Side-chain substitutions in a minibinder against an acyl-homoserine-lactone synthase

A binder for this site must cover aromatic side chains that lie among acidic and polar groups, many of them on loops. Burying the rings is generally favorable, but their polar neighbors need either water or new hydrogen-bonding partners. The target is an acyl-homoserine-lactone synthase from Pseudomonadota, and the binder is a helical protein of 66 residues.

Target sequence: MDYLSGRYDELTTLKRQRLAQYRYQVFVERLGWQLSTPDDFEFDQFDHIGTHYIVAEEDGGNIKGCARLLPTTQPYLLSEVFTSLLGDKPAPCADDIWELSRFTSLDLDAEGGKNEQVMSDENTVGLFMATLEYARTCGVSHLVSVSPIAIGRLLKRGGIDYKWLAPPQVLDNRTLGACYITVQ

Starting binder sequence: MSVAEIVEKGRRAIAAENYDGIWDWYPIAIFTLHFDKTITEEEKEQLREIIREMRKALVANARRQQ

The two are predicted to dock like this:
Amino acid sequence: MDYLSGRYDELTTLKRQRLAQYRYQVFVERLGWQLSTPDDFEFDQFDHIGTHYIVAEEDGGNIKGCARLLPTTQPYLLSEVFTSLLGDKPAPCADDIWELSRFTSLDLDAEGGKNEQVMSDENTVGLFMATLEYARTCGVSHLVSVSPIAIGRLLKRGGIDYKWLAPPQVLDNRTLGACYITVQ
Amino acid sequence: MSVAEIVEKGRRAIAAENYDGIWDWYPIAIFTLHFDKTITEEEKEQLREIIREMRKALVANARRQQ
């Protein structure tokens, strides 16, 4: 497993295309997310020039996972779409705090029952550790993420320091929170 | 960067089949549409149109490579 990381403008156009297609296949087709993205590509308003990516690849560029990082000094998902998860608290906005979103290690070529993504999977842990390492090289001290509450147990089992910025809430039949993750 | 410049660059890239250029201008157009507080409703509509055209070109090119 190779990990490619960098800004939008540091990815080749072929990698951008494959990443957008992989995200569509995972989040729209496999996971059934109701996203406003027609046909084949899943990129949104948070995929811009200042966005960073981690891409897990095999066998000459076959994508096996991805993660997206956004500096909190630019518009990001928690502050623009999920503000209710902060309660009365201001959204983080600091050079050393970035947002993690679009995290998946779903192997689209695997036959049989990967019915859900779990942090104890070696590929999922590997992608998460590569994401933390990249964030560290960029001077990031913490990640914030809109996450299901089940992620907290997985982070704790992995020895990752984290907290919820406010009590998690039920949104659209999921219990979500603003997860605040220490980068070490 | 003005909306008129973004639209012109997008159209030129589409006409030239310059997919690297389309991938460069696409996120600029989307960011401007969603986050630029100074643009008019007419300019927003121009951006929505060029975004749709750029996306159509990118999708068509990706399908040809399949």

Every structure here is predicted, and every binding outcome is inferred from those models rather than measured. Each design is made from, and compared with, the best one so far, called the incumbent. Target residues are identified as such, and all others belong to the binder.

1. D20E, in helix 2, leaves predicted binding about the same. Glutamate keeps the negative charge and extends it by a methylene group. Neither this design nor the starting one can be placed reliably on the target, so there are no contacts to compare. The starting design remains the incumbent.

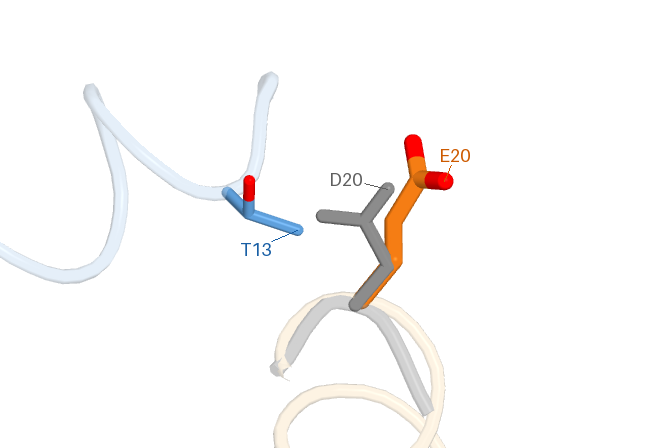
D20E near target T13, with the old side chain in gray, the new one in orange and the target residue in blue. Dashes in these pictures mark polar contacts in a single prediction; only those that persist from model to model count as bonds in the text.

2. Q65H, near the end of helix 3, makes no appreciable difference by the score. An imidazole replaces a flexible amide, but the binder's placement remains uncertain, and Q65 is kept.

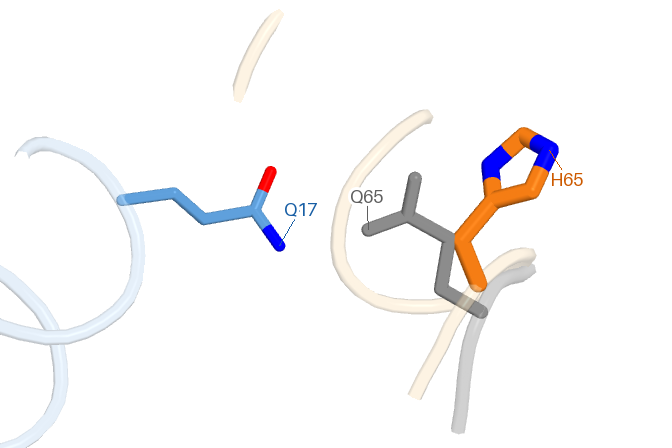
Q65H with target Q17.

3. W23Q+F31S is predicted to impair binding. Helix 2 trades large aromatic side chains for smaller polar ones, plausibly giving up surface that could be buried. Without a reliable model of either complex, this reading is tentative, and the substitutions cannot be judged separately. Neither is carried forward.

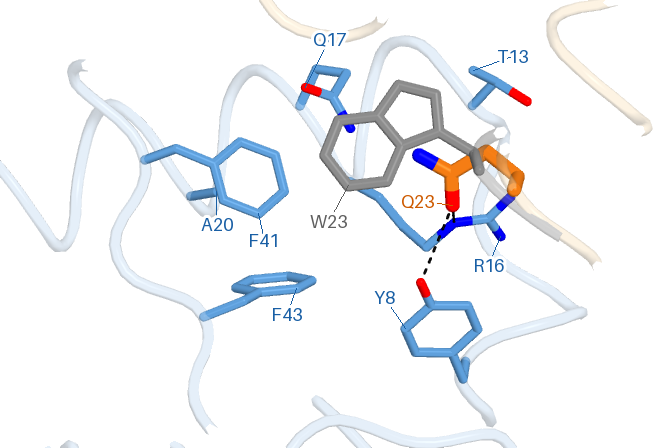
W23Q among target Y8, T13, R16, Q17, A20, F41 and F43.

4. F31Y, in helix 2, gives a large predicted gain. The binder now takes a well-defined position, in which Y31 lies against target H48 and P75 and forms a hydrogen bond to target Q74. Tyrosine keeps the ring and adds only a hydroxyl, which suggests that this patch favors an aromatic group with a polar tip. This design becomes the incumbent.

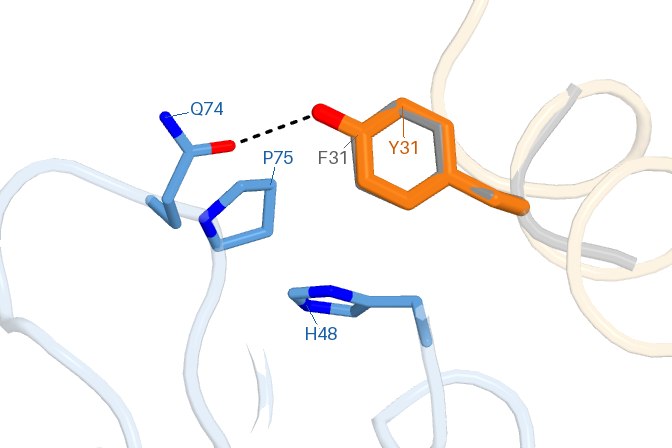
F31Y with target H48, Q74 and P75.

5. V59Q, in helix 3, is expected to make a weaker binder. Valine rests against target D39 and F41, whereas glutamine keeps only the contact with target D39. One turn away, R55 loses its hydrogen bonds to target T37 and the backbone of target F41. In this background, the longer polar side chain appears to disturb how the helix meets the loop. V59 stays.

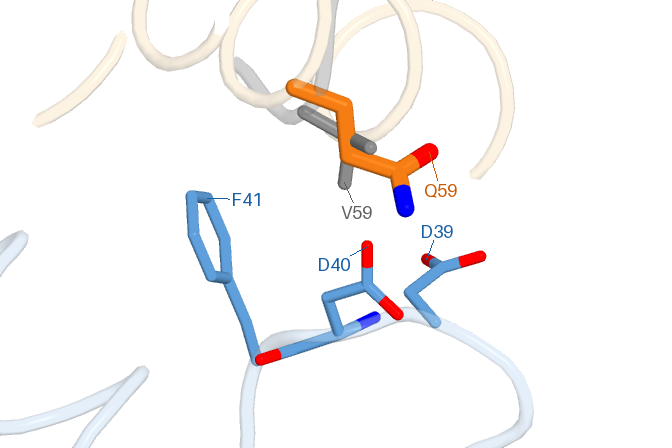
V59Q beside target D39, D40 and F41.

6. D20Q is about level with the incumbent by the score. Aspartate forms a hydrogen bond to target T13, while the neutral glutamine only grazes that residue. The bond seems to contribute little on balance here, perhaps because water can replace it. The incumbent is unchanged.

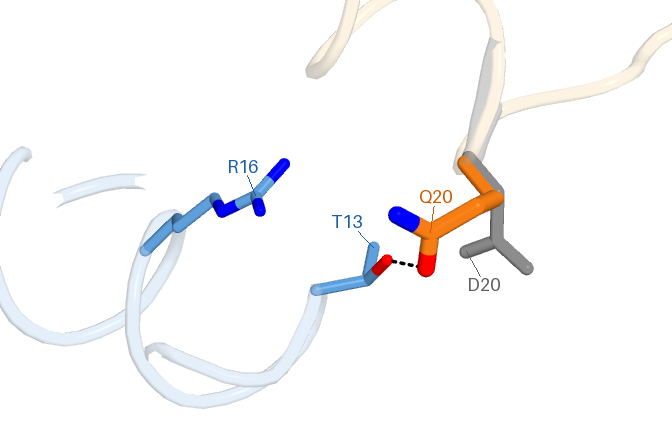
D20Q with target T13 and R16.

7. M54Q+K56R is predicted to improve binding. Neither helix 3 position makes a persistent target contact, before or after substitution. Elsewhere, R55 gains packing against target P38, V59 shifts from target D39 to target D40, and Y31 loses its packing against target P75. The effect is probably indirect, through a small change in how the helices sit, and cannot be assigned to either substitution. Both join F31Y in the incumbent.

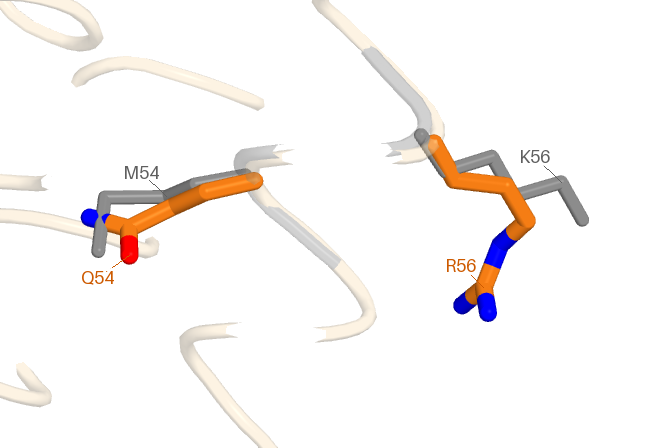
M54Q+K56R, with no target residue near enough to be drawn.

8. Y19H+V59S brings a large predicted loss. In the incumbent, Y19 of helix 2 only brushes target T13, while V59 sits against target D40 and F41. After substitution, the model no longer settles on a binding position. A small, polar serine may cover the loop poorly, although the change at position 19 could also contribute. The pair is discarded.

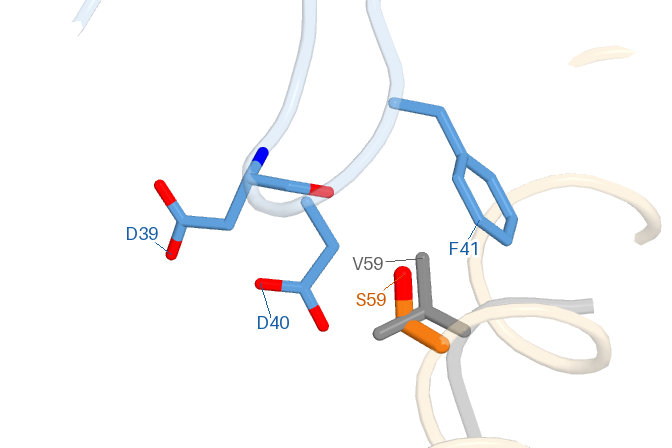
V59S laid onto the earlier design's pose, with target D39, D40 and F41.

9. D20Q+V59Q is far inferior by the score. Q20 lies against target T13 without the former hydrogen bond. Q59 exchanges valine's packing on target D40 and F41 for hydrogen bonds to target D40 and the backbone of target D39. Meanwhile, R55 loses its hydrogen bonds to the backbone of target P38 and F41. The new polar contacts apparently fail to compensate for the disturbed hold on the loop, and the incumbent stands.

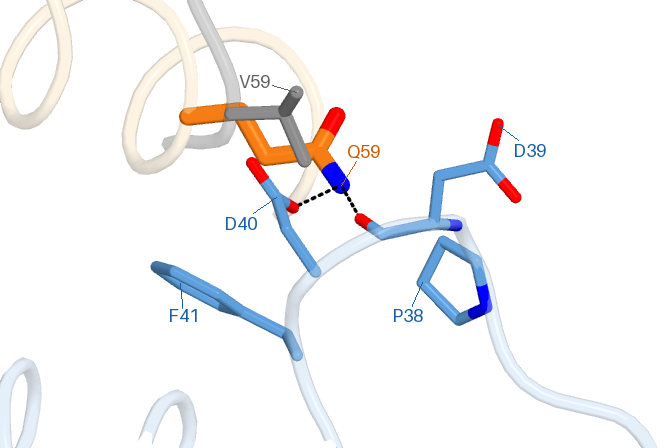
V59Q with target P38, D39, D40 and F41.

10. P27F+R55L is expected to be a much weaker binder. In helix 2, phenylalanine retains proline's contacts with target Y8 and F43 and also reaches target D47 and H48. Leucine still touches target P38, but its side chain cannot donate arginine's hydrogen bonds to the backbone of target P38 and F41. V59 also loses its packing against target D40. Removal of the arginine is a plausible cause, though the bulky ring at position 27 is not tested alone. Neither substitution is kept.

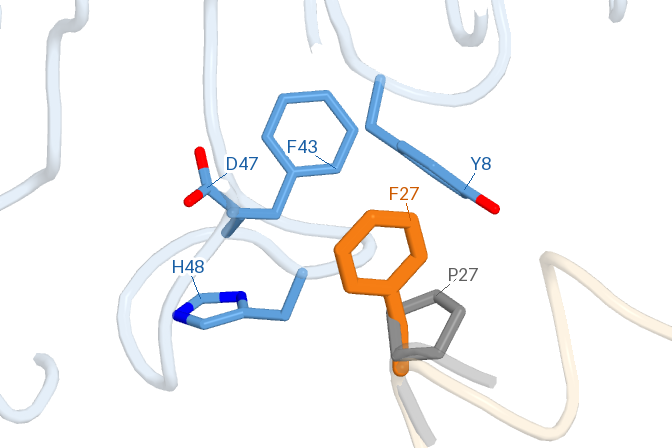
P27F among target Y8, F43, D47 and H48.

11. D20Q alone, now on the incumbent carrying M54Q+K56R, gives a predicted loss. Simple packing replaces the hydrogen bond to target T13, and R55 loses its bond to the backbone of target P38. No such change at R55 accompanies this substitution in design 6, so the cost may reflect a shift across the interface. The loss is smaller than in design 9, implying that V59Q adds to the penalty there. D20 is retained.

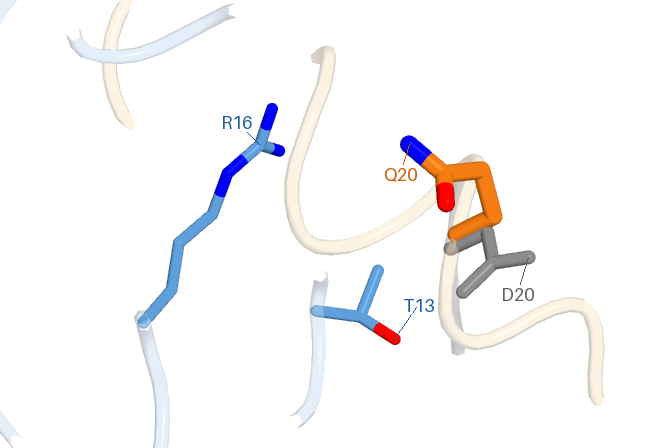
D20Q beside target T13 and R16.

12. W23M+Y31S is predicted to impair binding severely. W23 spreads its indole across target T13, R16, Q17, F41 and F43 and makes a backbone hydrogen bond to target Y8, while Y31 contacts target H48. With methionine and serine in their places, no dependable binding position emerges. Neither replacement offers a broad, rigid ring, which probably accounts for the result, although their shares are unknown. Both aromatic residues stay.

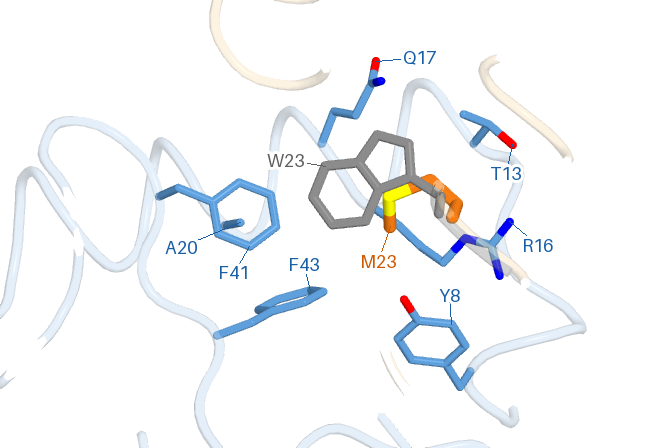
W23M among target Y8, T13, R16, Q17, A20, F41 and F43.

13. Y26V, in helix 2, is superior by the score. Valine preserves the contact with target F43 using a much smaller side chain. R55 now also lies against target F43, and V59 regains target D39. In exchange, R55 loses its hydrogen bond to the backbone of target P38, and A62 no longer packs against target Q17. Removing the tyrosine ring may give R55 room to settle against the target's phenylalanine. Y26V enters the incumbent.

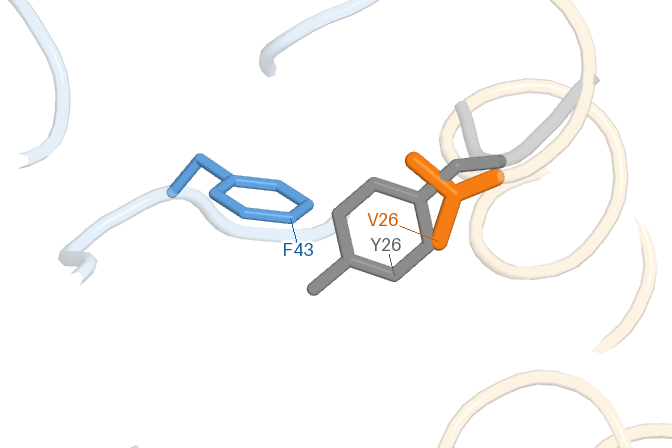
Y26V with target F43.

14. With I30K, the predicted loss is large. I30 of helix 2 lies against target F43 and Q45, and the lysine variant cannot be positioned with any certainty. Although the site is rich in acidic residues, this position faces an aromatic ring, where burying a charge in place of a branched hydrocarbon is likely to be costly. I30 is kept.

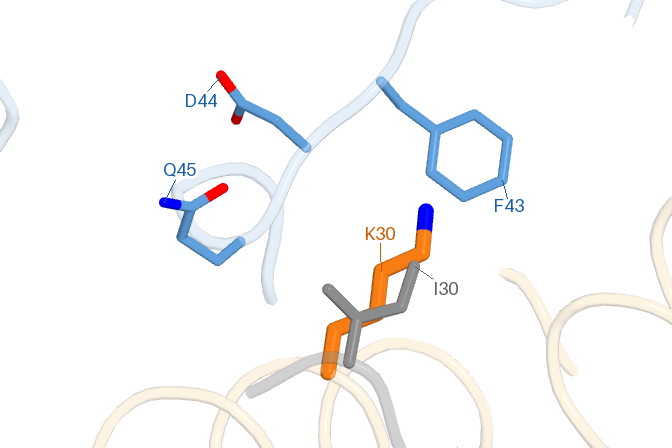
I30K laid onto the earlier design's pose, with target F43, D44 and Q45.

15. H34R+Q65I is expected to be a far weaker binder. In helix 2, arginine contacts target Q45 as histidine does. Isoleucine cannot reproduce the hydrogen bond from Q65 to target Q17 and scarcely reaches that residue, although A62 regains packing against it. These modest changes do not fully explain so large a loss, and either substitution could be responsible. Both are dropped.

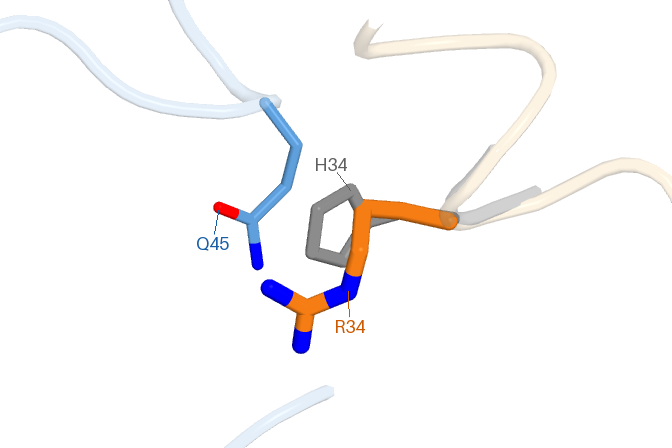
H34R with target Q45.

16. A62H, in helix 3, produces no clear predicted change. Alanine only skims target Q17, Q21 and F41. Histidine forms a hydrogen bond to target Q21 and packs against target Q21, D40 and F41. In addition, D20 gains packing against target T13, and W23 against target A20. The cost of removing water from the imidazole may offset the added contacts. A62 remains in the incumbent.

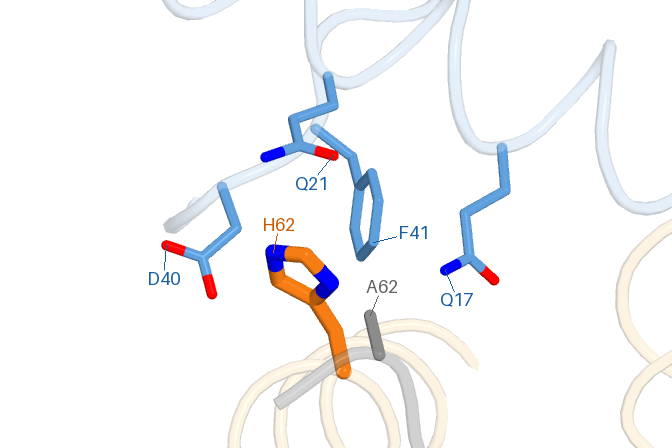
A62H among target Q17, Q21, D40 and F41.

17. R63H is roughly equivalent by the score. This helix 3 arginine forms a salt bridge with target D40, which the shorter histidine hardly reaches. The ion pair appears to add little, as is common where water competes for the charges. The incumbent keeps R63.

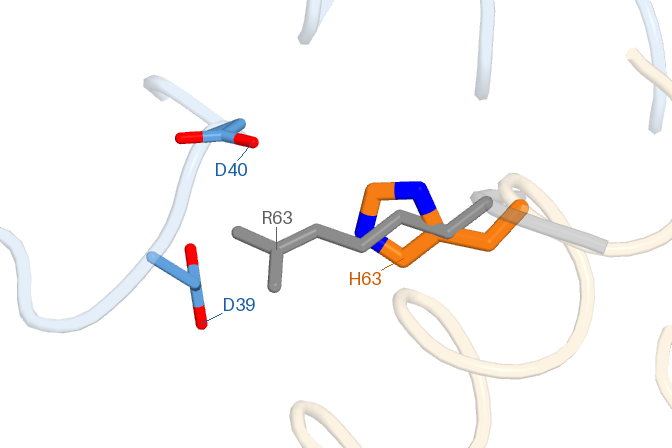
R63H with target D39 and D40.

18. D20Q+V59Q, applied to the incumbent carrying Y26V, gives a predicted gain. Q20 gives up the hydrogen bond to target T13 and makes only glancing contact with target T13 and R16. Q59 loses valine's contact with target F41, but packs against target D39 and D40 and forms a hydrogen bond to the latter. This design differs from design 9 only by Y26V, and here R55 keeps its bond to the backbone of target F41. The smaller residue at position 26 may therefore let Q59 engage the acidic loop without dislodging R55. Neither substitution is isolated in this background, and both are carried forward.

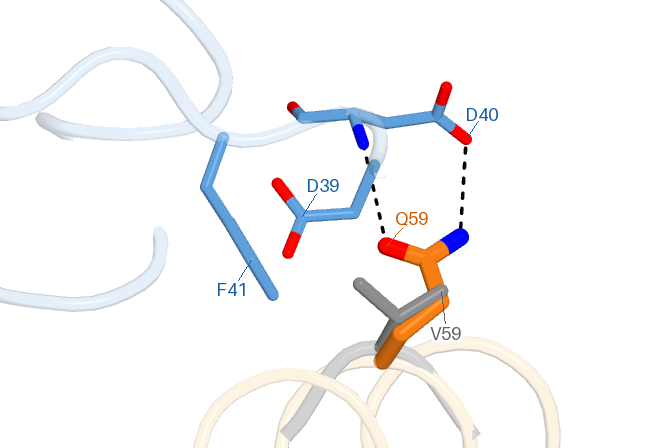
V59Q alongside target D39, D40 and F41.

Design 18 is the best overall. It carries D20Q+Y26V+F31Y+M54Q+K56R+V59Q, has a confidently modelled interface, and is expected to be a far stronger binder than the starting design.

Final binder sequence: MSVAEIVEKGRRAIAAENYQGIWDWVPIAIYTLHFDKTITEEEKEQLREIIREQRRALQANARRQQ

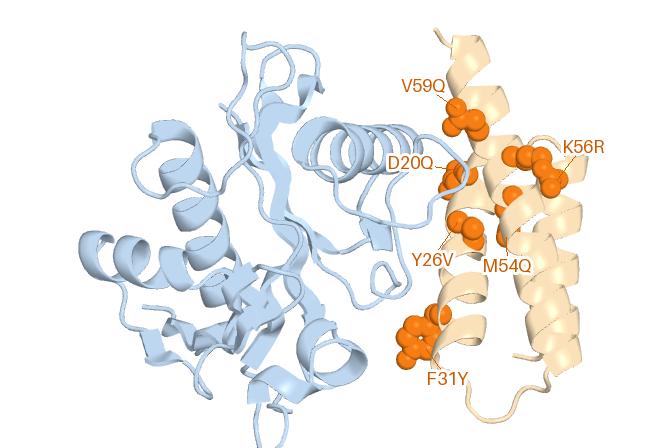
The final complex, with the target in pale blue, the binder in pale orange and the side chains that differ from the start as orange spheres.

The predictions favor a largely aromatic and nonpolar face on helix 2. The clearest preference is for tyrosine at position 31, packing against target H48 and P75 and hydrogen bonding to target Q74. W23 spans a target helix and the rings of target F41 and F43. Next to target F43, a compact valine is preferred to tyrosine at position 26, and isoleucine to lysine at position 30. P27 meets target Y8, and H34 meets target Q45. The face is completed by D24, which pairs with target R16, and F35, which contacts target Q45, F46, P75 and E80, though neither is tested by substitution.

On helix 3, the models favor an arginine at position 55 that can hydrogen bond to the backbone of target F41, while L58 and A62 pack against that same residue. Q65 supplies an amide for target Q17. Position 59 accommodates valine, and glutamine is favored there only in combination with V26 and Q20. Positions 62 and 63 each tolerate histidine without predicted benefit, so contacts gained or lost are an incomplete guide on their own.

The predictions argue against stripping the rings from positions 23 and 31 together, placing lysine at position 30, or introducing the pairs Y19H+V59S, P27F+R55L and H34R+Q65I. They favor keeping the nonpolar cover over the target's aromatic residues and adding polar contacts to its acidic loop only where R55 stays seated.